Mutating a minibinder against a HicB family antitoxin

The target was a type II toxin-antitoxin system HicB family antitoxin from Thermoactinomycetaceae.

Target sequence: MMKNHYVYPVVFEQAKNNVSFYFPDFPGFVGTHETVAKGISAARDLLEEAILQYEAASKPLPSPSDPKSIKLYDPTDRIVFIDVWMPPDEKNNNE

Starting binder sequence: SMSKEEKRRFAKRLLIWQNPVYGAALRELGRDPPFGDSGQPTDEEEAFVERFIDSLDEDALERLAEMRMNADSDQQEEQFNRFKSIIAAQ

In silico complex, binder last:
Amino acid sequence: MMKNHYVYPVVFEQAKNNVSFYFPDFPGFVGTHETVAKGISAARDLLEEAILQYEAASKPLPSPSDPKSIKLYDPTDRIVFIDVWMPPDEKNNNE
Amino acid sequence: SMSKEEKRRFAKRLLIWQNPVYGAALRELGRDPPFGDSGQPTDEEEAFVERFIDSLDEDALERLAEMRMNADSDQQEEQFNRFKSIIAAQ
């Protein structure tokens, strides 16, 4: 069980003057930013926040969506995999 | 300017992926969206959104399609109120 490293897909969409993203597995964790680079940075921060919120609420994390199952609303949309490293705490058990 | 198809695509994406905001607004407006808690939307949730978008007049669809996805709580409150205004004017 990998408790320290999380990887989830994010869909990025390009608009005229910005980019937007959403996590297929986490409705509500979205953003609109000036560039893809800023969007990726924000998405990583939001993924960390989402994981912390689920853990604080004792909720099981959703399984990452299979990229093949993700519906793209525009053929120019891109799937980007975002990873976070969450340091193990003293209770992290590698059973 | 956006085509009708593009407007529908943006509106659908907004409702699905920010459904905590727009689900709450719909409930305040007396609708009963089938949005779940977390994870991917179900076929029923997607069908609801598609029917809802089909019910929008042209002005409402255009105004909704201009909205941006945002995680910032202050901007989400503005989105909540703007959405209700758009639907009420229809």

All structures here were modeled, so every effect on binding is a prediction rather than a measurement.

The first variant combined Met69Glu and Ala71Val, and it ranked lower than the starting design. In the binder's fourth helix, Met69 had rested against the target's Tyr22 and Val30, while nearby Ala71 met the target's Leu46. Placing a charge on that hydrophobic surface may have been costly, but the variant could not be positioned reliably enough to tell.

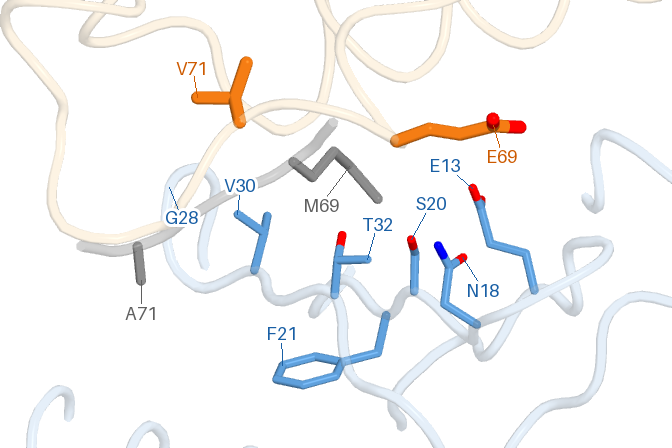
Met69Glu and Ala71Val are overlaid on the earlier pose near target Ser20, Val30 and Thr32, with old side chains gray, new ones orange and target residues blue. These views use one predicted model apiece and draw its polar contacts as dashes; some don't hold up in repeat predictions, and the text doesn't count them.

Trp17His, Asn19Lys and Arg68Tyr together were predicted to strengthen binding greatly. In the first helix, Trp17 had lain along target residues Tyr22 to Pro24 and Pro27. The smaller His17 kept the Tyr22 contact and a backbone hydrogen bond to target Gly28, and added a hydrogen bond to target Glu13. Tyr68 also bonded to Glu13 and leaned on target Ser20, where arginine had offered little. Lys19 found no lasting partner. The pose shifted, bringing the binder's N-terminal region against target Ala15 and Lys16, so no single mutation could take the credit. This became the working design.

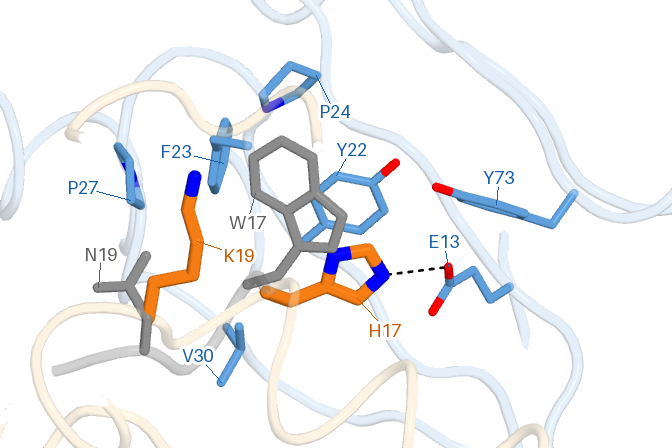
Trp17His and Asn19Lys are shown with target Glu13, Tyr22, Pro24 and Pro27.

With Phe10Val and Ser73Ala, computed binding went down sharply. Phe10, in the first helix, had covered target Ala15 and Lys16, which the shorter valine did not reach. In the loop after the fourth helix, Ala73 kept a backbone bond to target Val30 but lacked the hydroxyl that had supplied another. Either loss could have mattered.

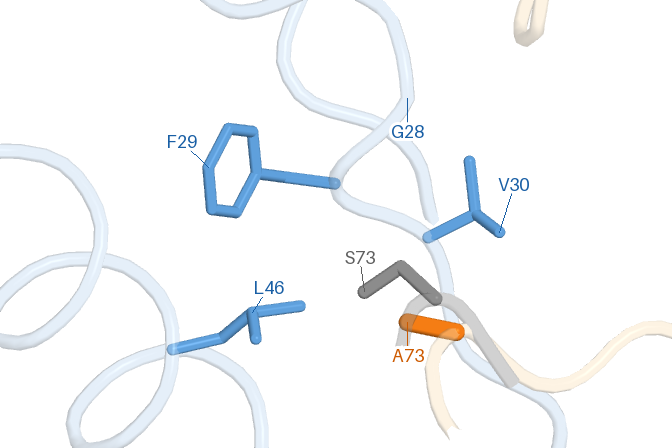
Ser73Ala is shown beside target Phe29 and Val30.

Met2Ala with His17Phe ranked much lower. Met2 had only brushed target Lys16, whereas His17 had hydrogen-bonded to target Glu13, something a phenyl ring cannot do. That suggested a cause, although the model settled on no dependable arrangement.

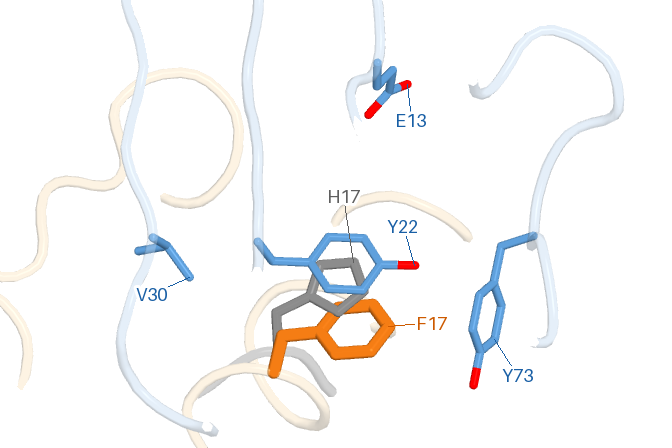
His17Phe is shown with target Glu13, Tyr22 and Val30.

Met69Thr and Ala71Asn left computed binding about level. Thr69 gave up methionine's contact with target Lys16, while Asn71 formed backbone hydrogen bonds with target Thr32. The gains and losses may have canceled, and the working design stayed as it was.

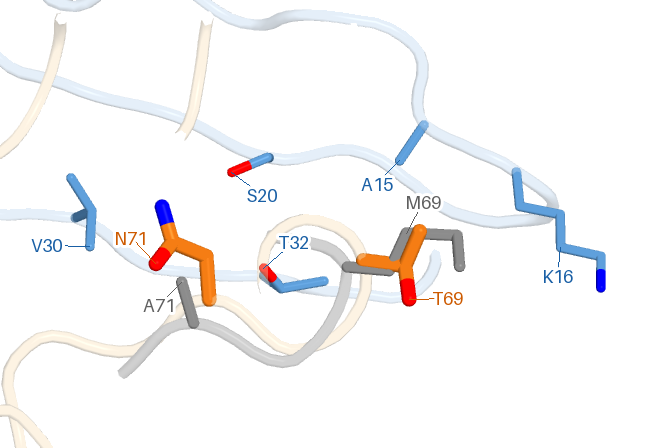
Met69Thr and Ala71Asn are shown near target Lys16, Val30 and Thr32.

The pairing of Met69Ile and Asp74Lys ranked higher. Isoleucine preserved methionine's contact with target Lys16 and its backbone bond to target Asn18, and loop position 74 stayed clear of the target with either charge. Elsewhere, the binder's Met2 settled against Lys16 and its Tyr68 against target Ala15. The direct contacts did not explain the gain, but both mutations were carried forward.

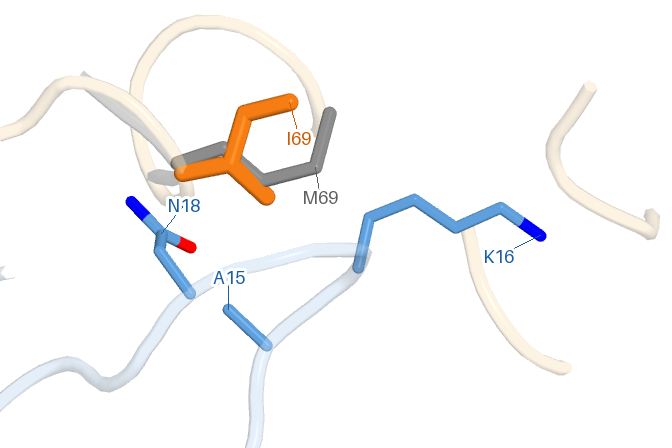
Met69Ile is shown with target Ala15, Lys16 and Asn18.

Ile69Glu with Ala71Val ranked about the same as the working design. Glu69 hydrogen-bonded to the target's backbone from Lys16 to Asn18, whose amide groups can suit a carboxylate, and Val71 bonded through its backbone to target Thr32. However, the binder's Ser1 and Glu6 let go of Lys16, possibly offsetting these additions. Neither mutation was kept.

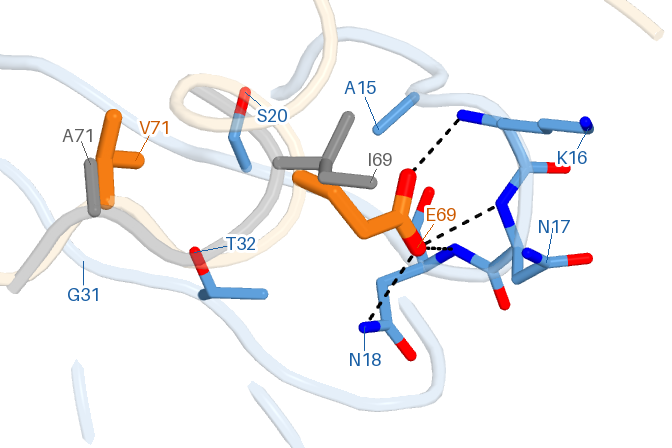
Ile69Glu and Ala71Val are shown with target Lys16, Asn17, Asn18 and Thr32.

Glu46Leu and Tyr68Leu were predicted to weaken binding substantially. Glu46, in the third helix, had formed a salt bridge with target Lys71 and a hydrogen bond with target Tyr73. Tyr68 had bonded to target Glu13. Leucine has no polar group to replace these links, and it made only glancing contact at both sites.

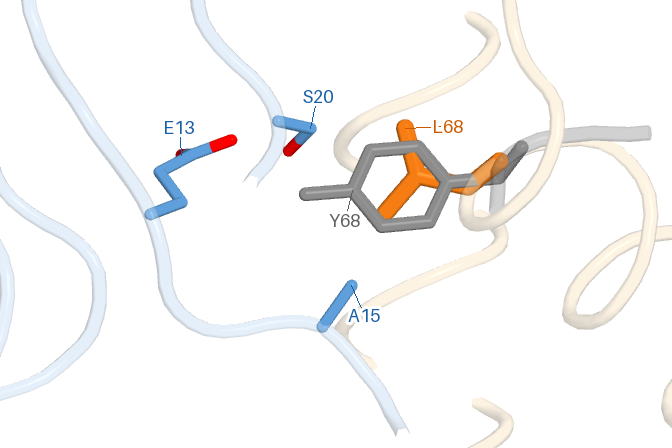
Tyr68Leu is shown with target Glu13, Ala15 and Ser20.

Computed binding went down with Glu46Phe and Gln76Arg. Phe46 lay against target Tyr73 but sacrificed the hydrogen bond to it and the salt bridge to target Lys71. Arg76, in the fifth helix, retained glutamine's bond to the backbone of target Gly28. The missing acid at position 46 was therefore the likelier cause.

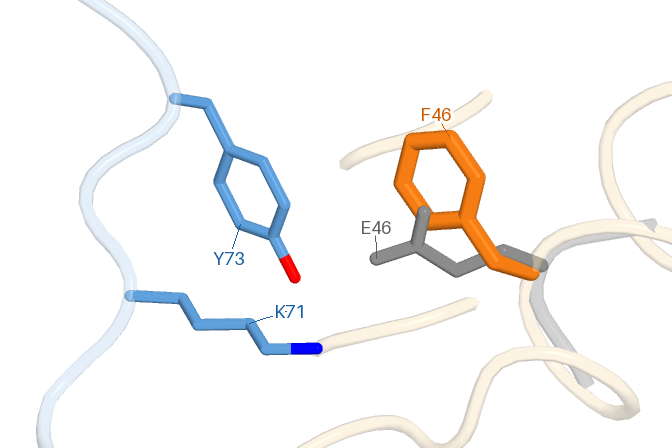
Glu46Phe is shown beside target Lys71 and Tyr73.

A variant carrying Lys12Gln, His17Leu and Gly39Ala ranked lower. Position 12 remained marginal, and loop residue Ala39 picked up target Asp25. Leu17 fitted against target Tyr22 and Val30 but had no bond to target Glu13, suggesting that hydrophobic contact alone was a poor substitute for histidine.

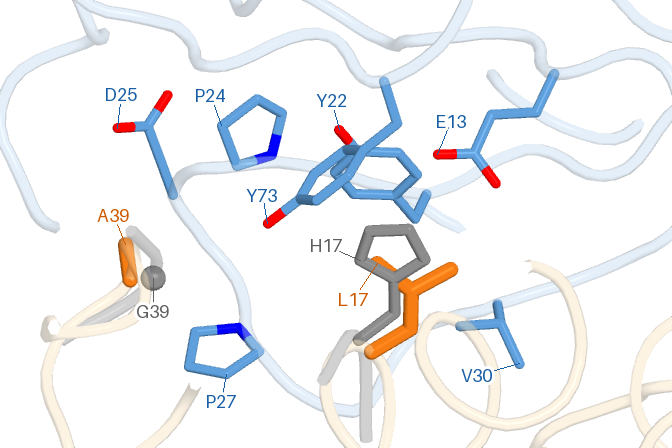
His17Leu and Gly39Ala are shown with target Glu13, Tyr22, Asp25 and Val30.

Phe10Tyr, Gln18Met and Thr42Ser lowered computed binding markedly. Tyr10 only skimmed target Gln14 and Ala15, and the binder's Ser1, Met2 and Glu6 all lost target Lys16. The added hydroxyl may have unsettled this end of the interface. Among the loop positions, Met18 kept target Val30 but lost Gly28, and residue 42 remained uninvolved.

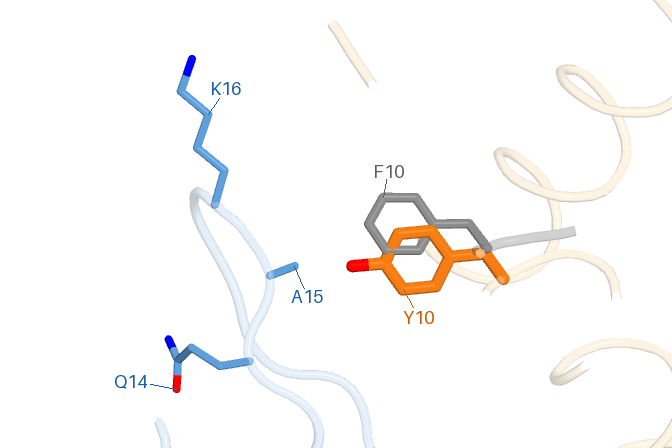
Phe10Tyr is shown with target Gln14, Ala15 and Lys16.

Ser38Ala, Pro41Lys and Asn70Thr were predicted to weaken binding. Before and after, these positions merely grazed the target, near its Pro27, Tyr73 and Thr32 respectively. The contacts offered no explanation, though removing a proline can loosen a loop.

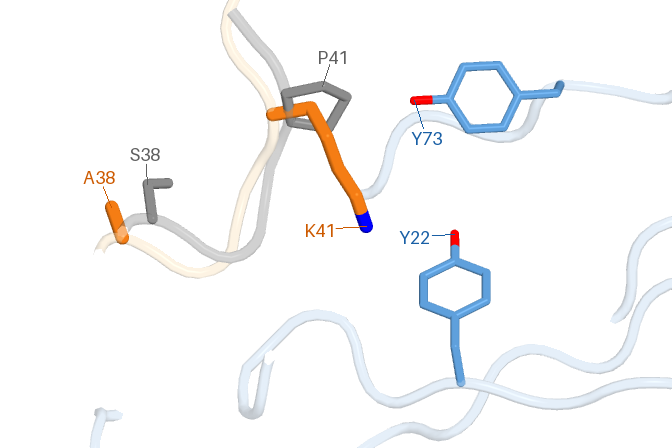
Pro41Lys and Ser38Ala are shown with target Tyr22 and Tyr73.

His17Arg with Asn70Asp ranked lower. Arg17 formed a salt bridge with target Glu13 and a hydrogen bond with target Tyr22, while position 70 stayed peripheral. These attractive contacts did not account for the decline. Confining a long, charged side chain can cost more than a salt bridge repays, but the aspartate could also have contributed.

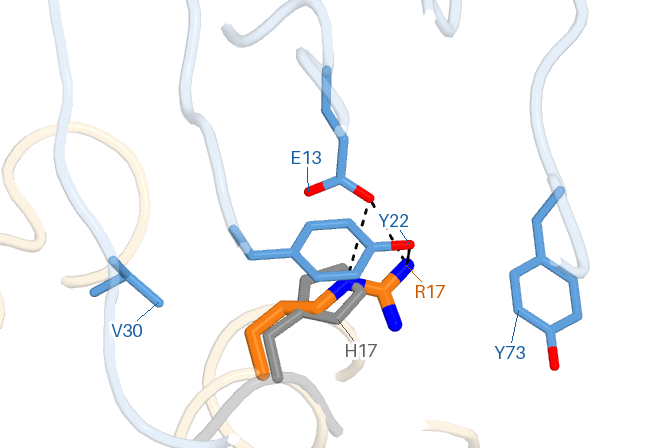
His17Arg is shown with target Glu13, Tyr22 and Val30.

Combining Phe10Ala with His17Arg brought computed binding down. Arg17 again paired with target Glu13, while Ala10 left target Ala15 and Lys16 uncovered. As with valine, the shorter side chain plausibly removed useful packing, though its effect was not isolated.

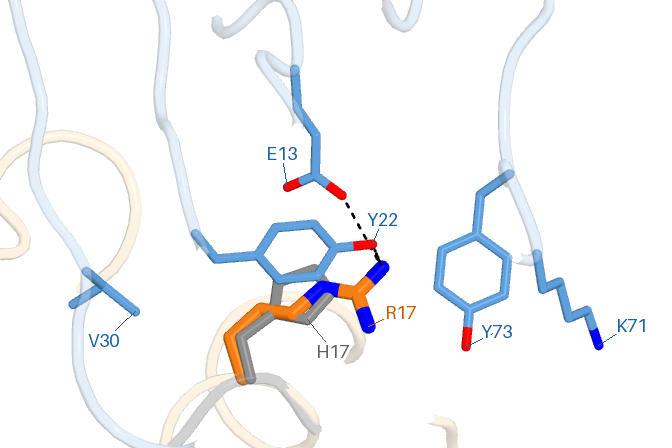
His17Arg is shown among target Glu13, Tyr22, Lys71 and Tyr73.

Met2Glu, Tyr68Arg and Ala71Val ranked far below the working design. Glu2 lost methionine's contact with target Lys16 despite its complementary charge, and Val71 added little. Arg68 replaced none of tyrosine's interactions with target Glu13, Ala15 and Ser20, and the binder's Phe10 also came away. A rigid ring with a hydroxyl tip seemed better suited to position 68.

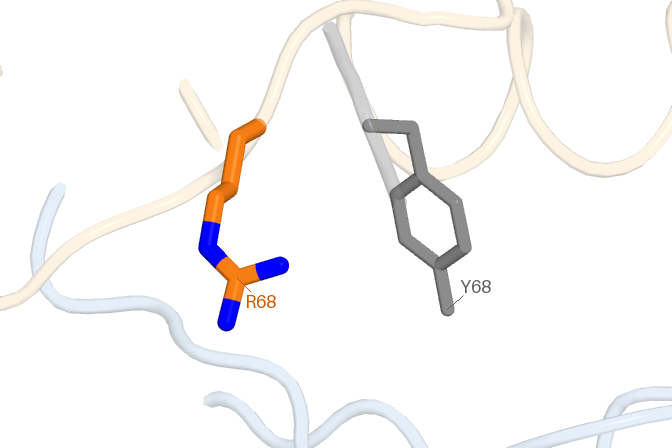
Tyr68Arg is shown with the old binder overlaid on the new pose and no target residue near enough to draw.

Lys12Ala and Arg13Asn caused a large drop in computed binding. Lys12 had been only a fringe contact, but Arg13, in the first helix, had formed a salt bridge with target Glu13 and reached the backbone of target Gln14. The shorter, neutral asparagine managed only a hydrogen bond to Glu13, and the binder's N-terminal contacts with target Lys16 disappeared. Arginine's charge and reach probably both helped.

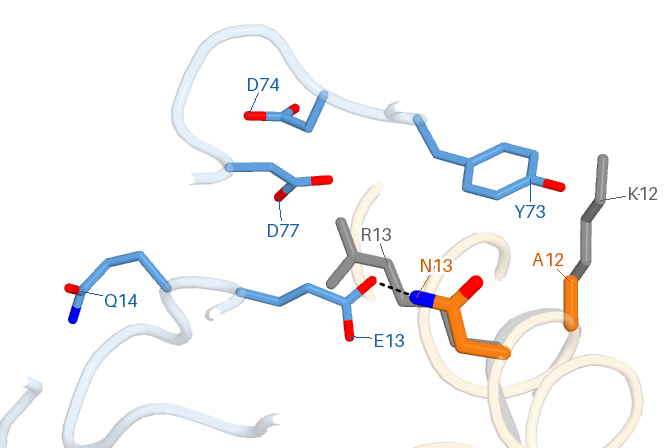
Arg13Asn and Lys12Ala are shown with target Glu13, Gln14 and Tyr73.

His17Phe with Ser73Tyr was predicted to weaken binding severely. Phe17 lay against target Tyr22 and Tyr73 without bonding to Glu13. The binder's new Tyr73 reached target Leu46 and Gln53 but lost serine's side-chain bond to the backbone of target Val30. Larger rings apparently did not make up for the original polar links.

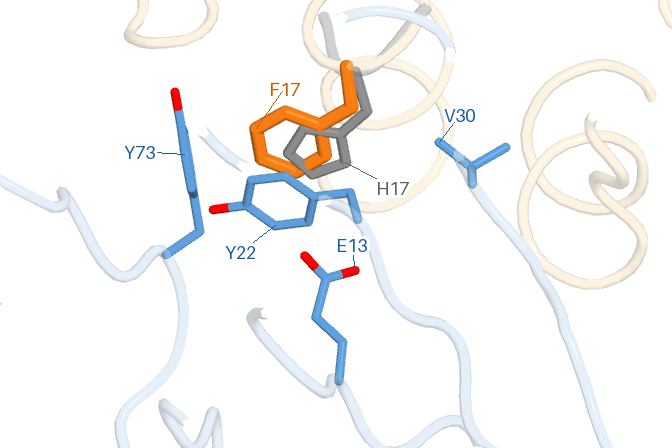
His17Phe is shown near target Glu13, Tyr22 and Tyr73.

The loop mutations Gln18Asn and Asp72Phe ranked lower. Asn18, shorter than glutamine, still met target Gly28 but no longer reached Val30. Phe72 made little contact, and the neighboring binder Ser73 lost its side-chain bond to Val30, so the bulky ring may have disturbed that loop.

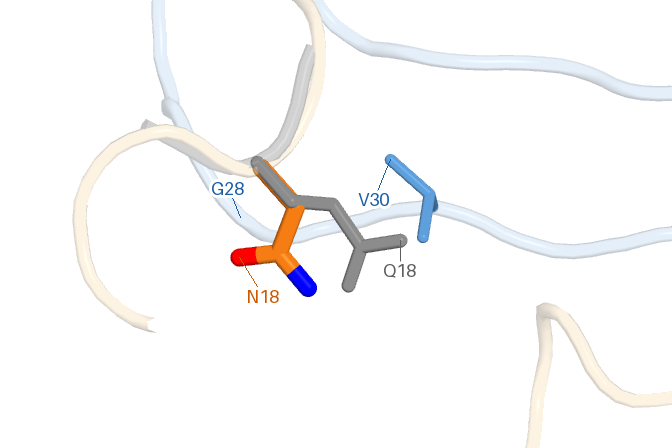
Gln18Asn is shown with target Gly28 and Val30.

Ser38Glu and Ile69Glu raised computed binding. Glu69 rested against target Ala15 and Lys16 and hydrogen-bonded to the Lys16 backbone. Loop residue Glu38 came near target Lys59, a possible weak attraction, although no salt bridge formed. Because Ile69Glu had brought no gain alongside Ala71Val, its value seemed to depend on its companions. Both mutations were kept.

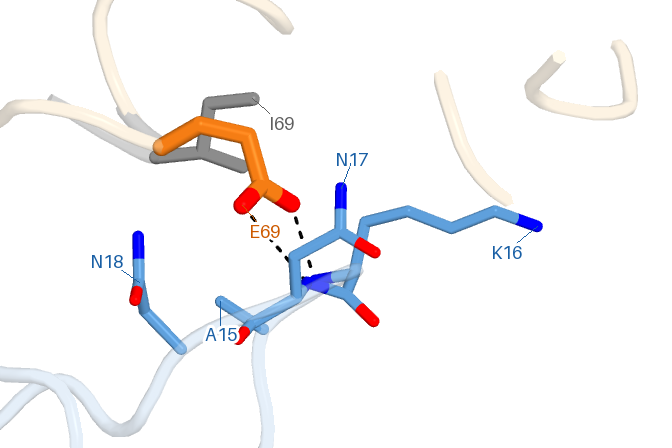
Ile69Glu is shown with target Ala15, Lys16, Asn17 and Asn18.

That variant was the best overall, ranking far above the start with a confidently predicted interface. It differed from the starting binder by Trp17His, Asn19Lys, Ser38Glu, Arg68Tyr, Met69Glu and Asp74Lys.

Final binder sequence: SMSKEEKRRFAKRLLIHQKPVYGAALRELGRDPPFGDEGQPTDEEEAFVERFIDSLDEDALERLAEMYENADSKQQEEQFNRFKSIIAAQ

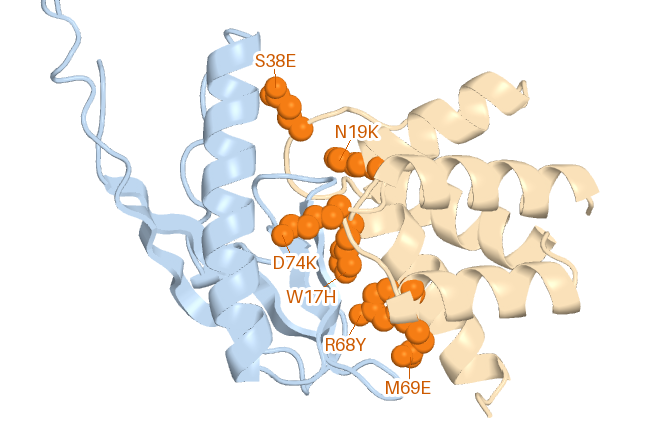
The final complex is shown with the target pale blue, the binder pale orange and side chains differing from the start as orange spheres.

Although mutations were never tested singly, the predictions favored a binder that surrounded target Glu13 with hydrogen-bond donors: a long, positive arginine at position 13, a compact histidine at 17 and a tyrosine at 68. They also favored phenylalanine at binder position 10 against target Ala15 and Lys16, an acid at 46 facing target Lys71 and Tyr73, and, along target Gly28 and Val30, a glutamine at 18 and a small hydroxyl-bearing serine at 73. Binder position 69 accepted several side chains in the shifted pose, including a glutamate that bonded to the target's Lys16 loop. The changes they disfavored were purely hydrophobic replacements at 17, 46 or 68, shorter side chains at 10 or 13, a hydroxyl on the ring at 10, and arginine at 17 or 68, even where it made a salt bridge.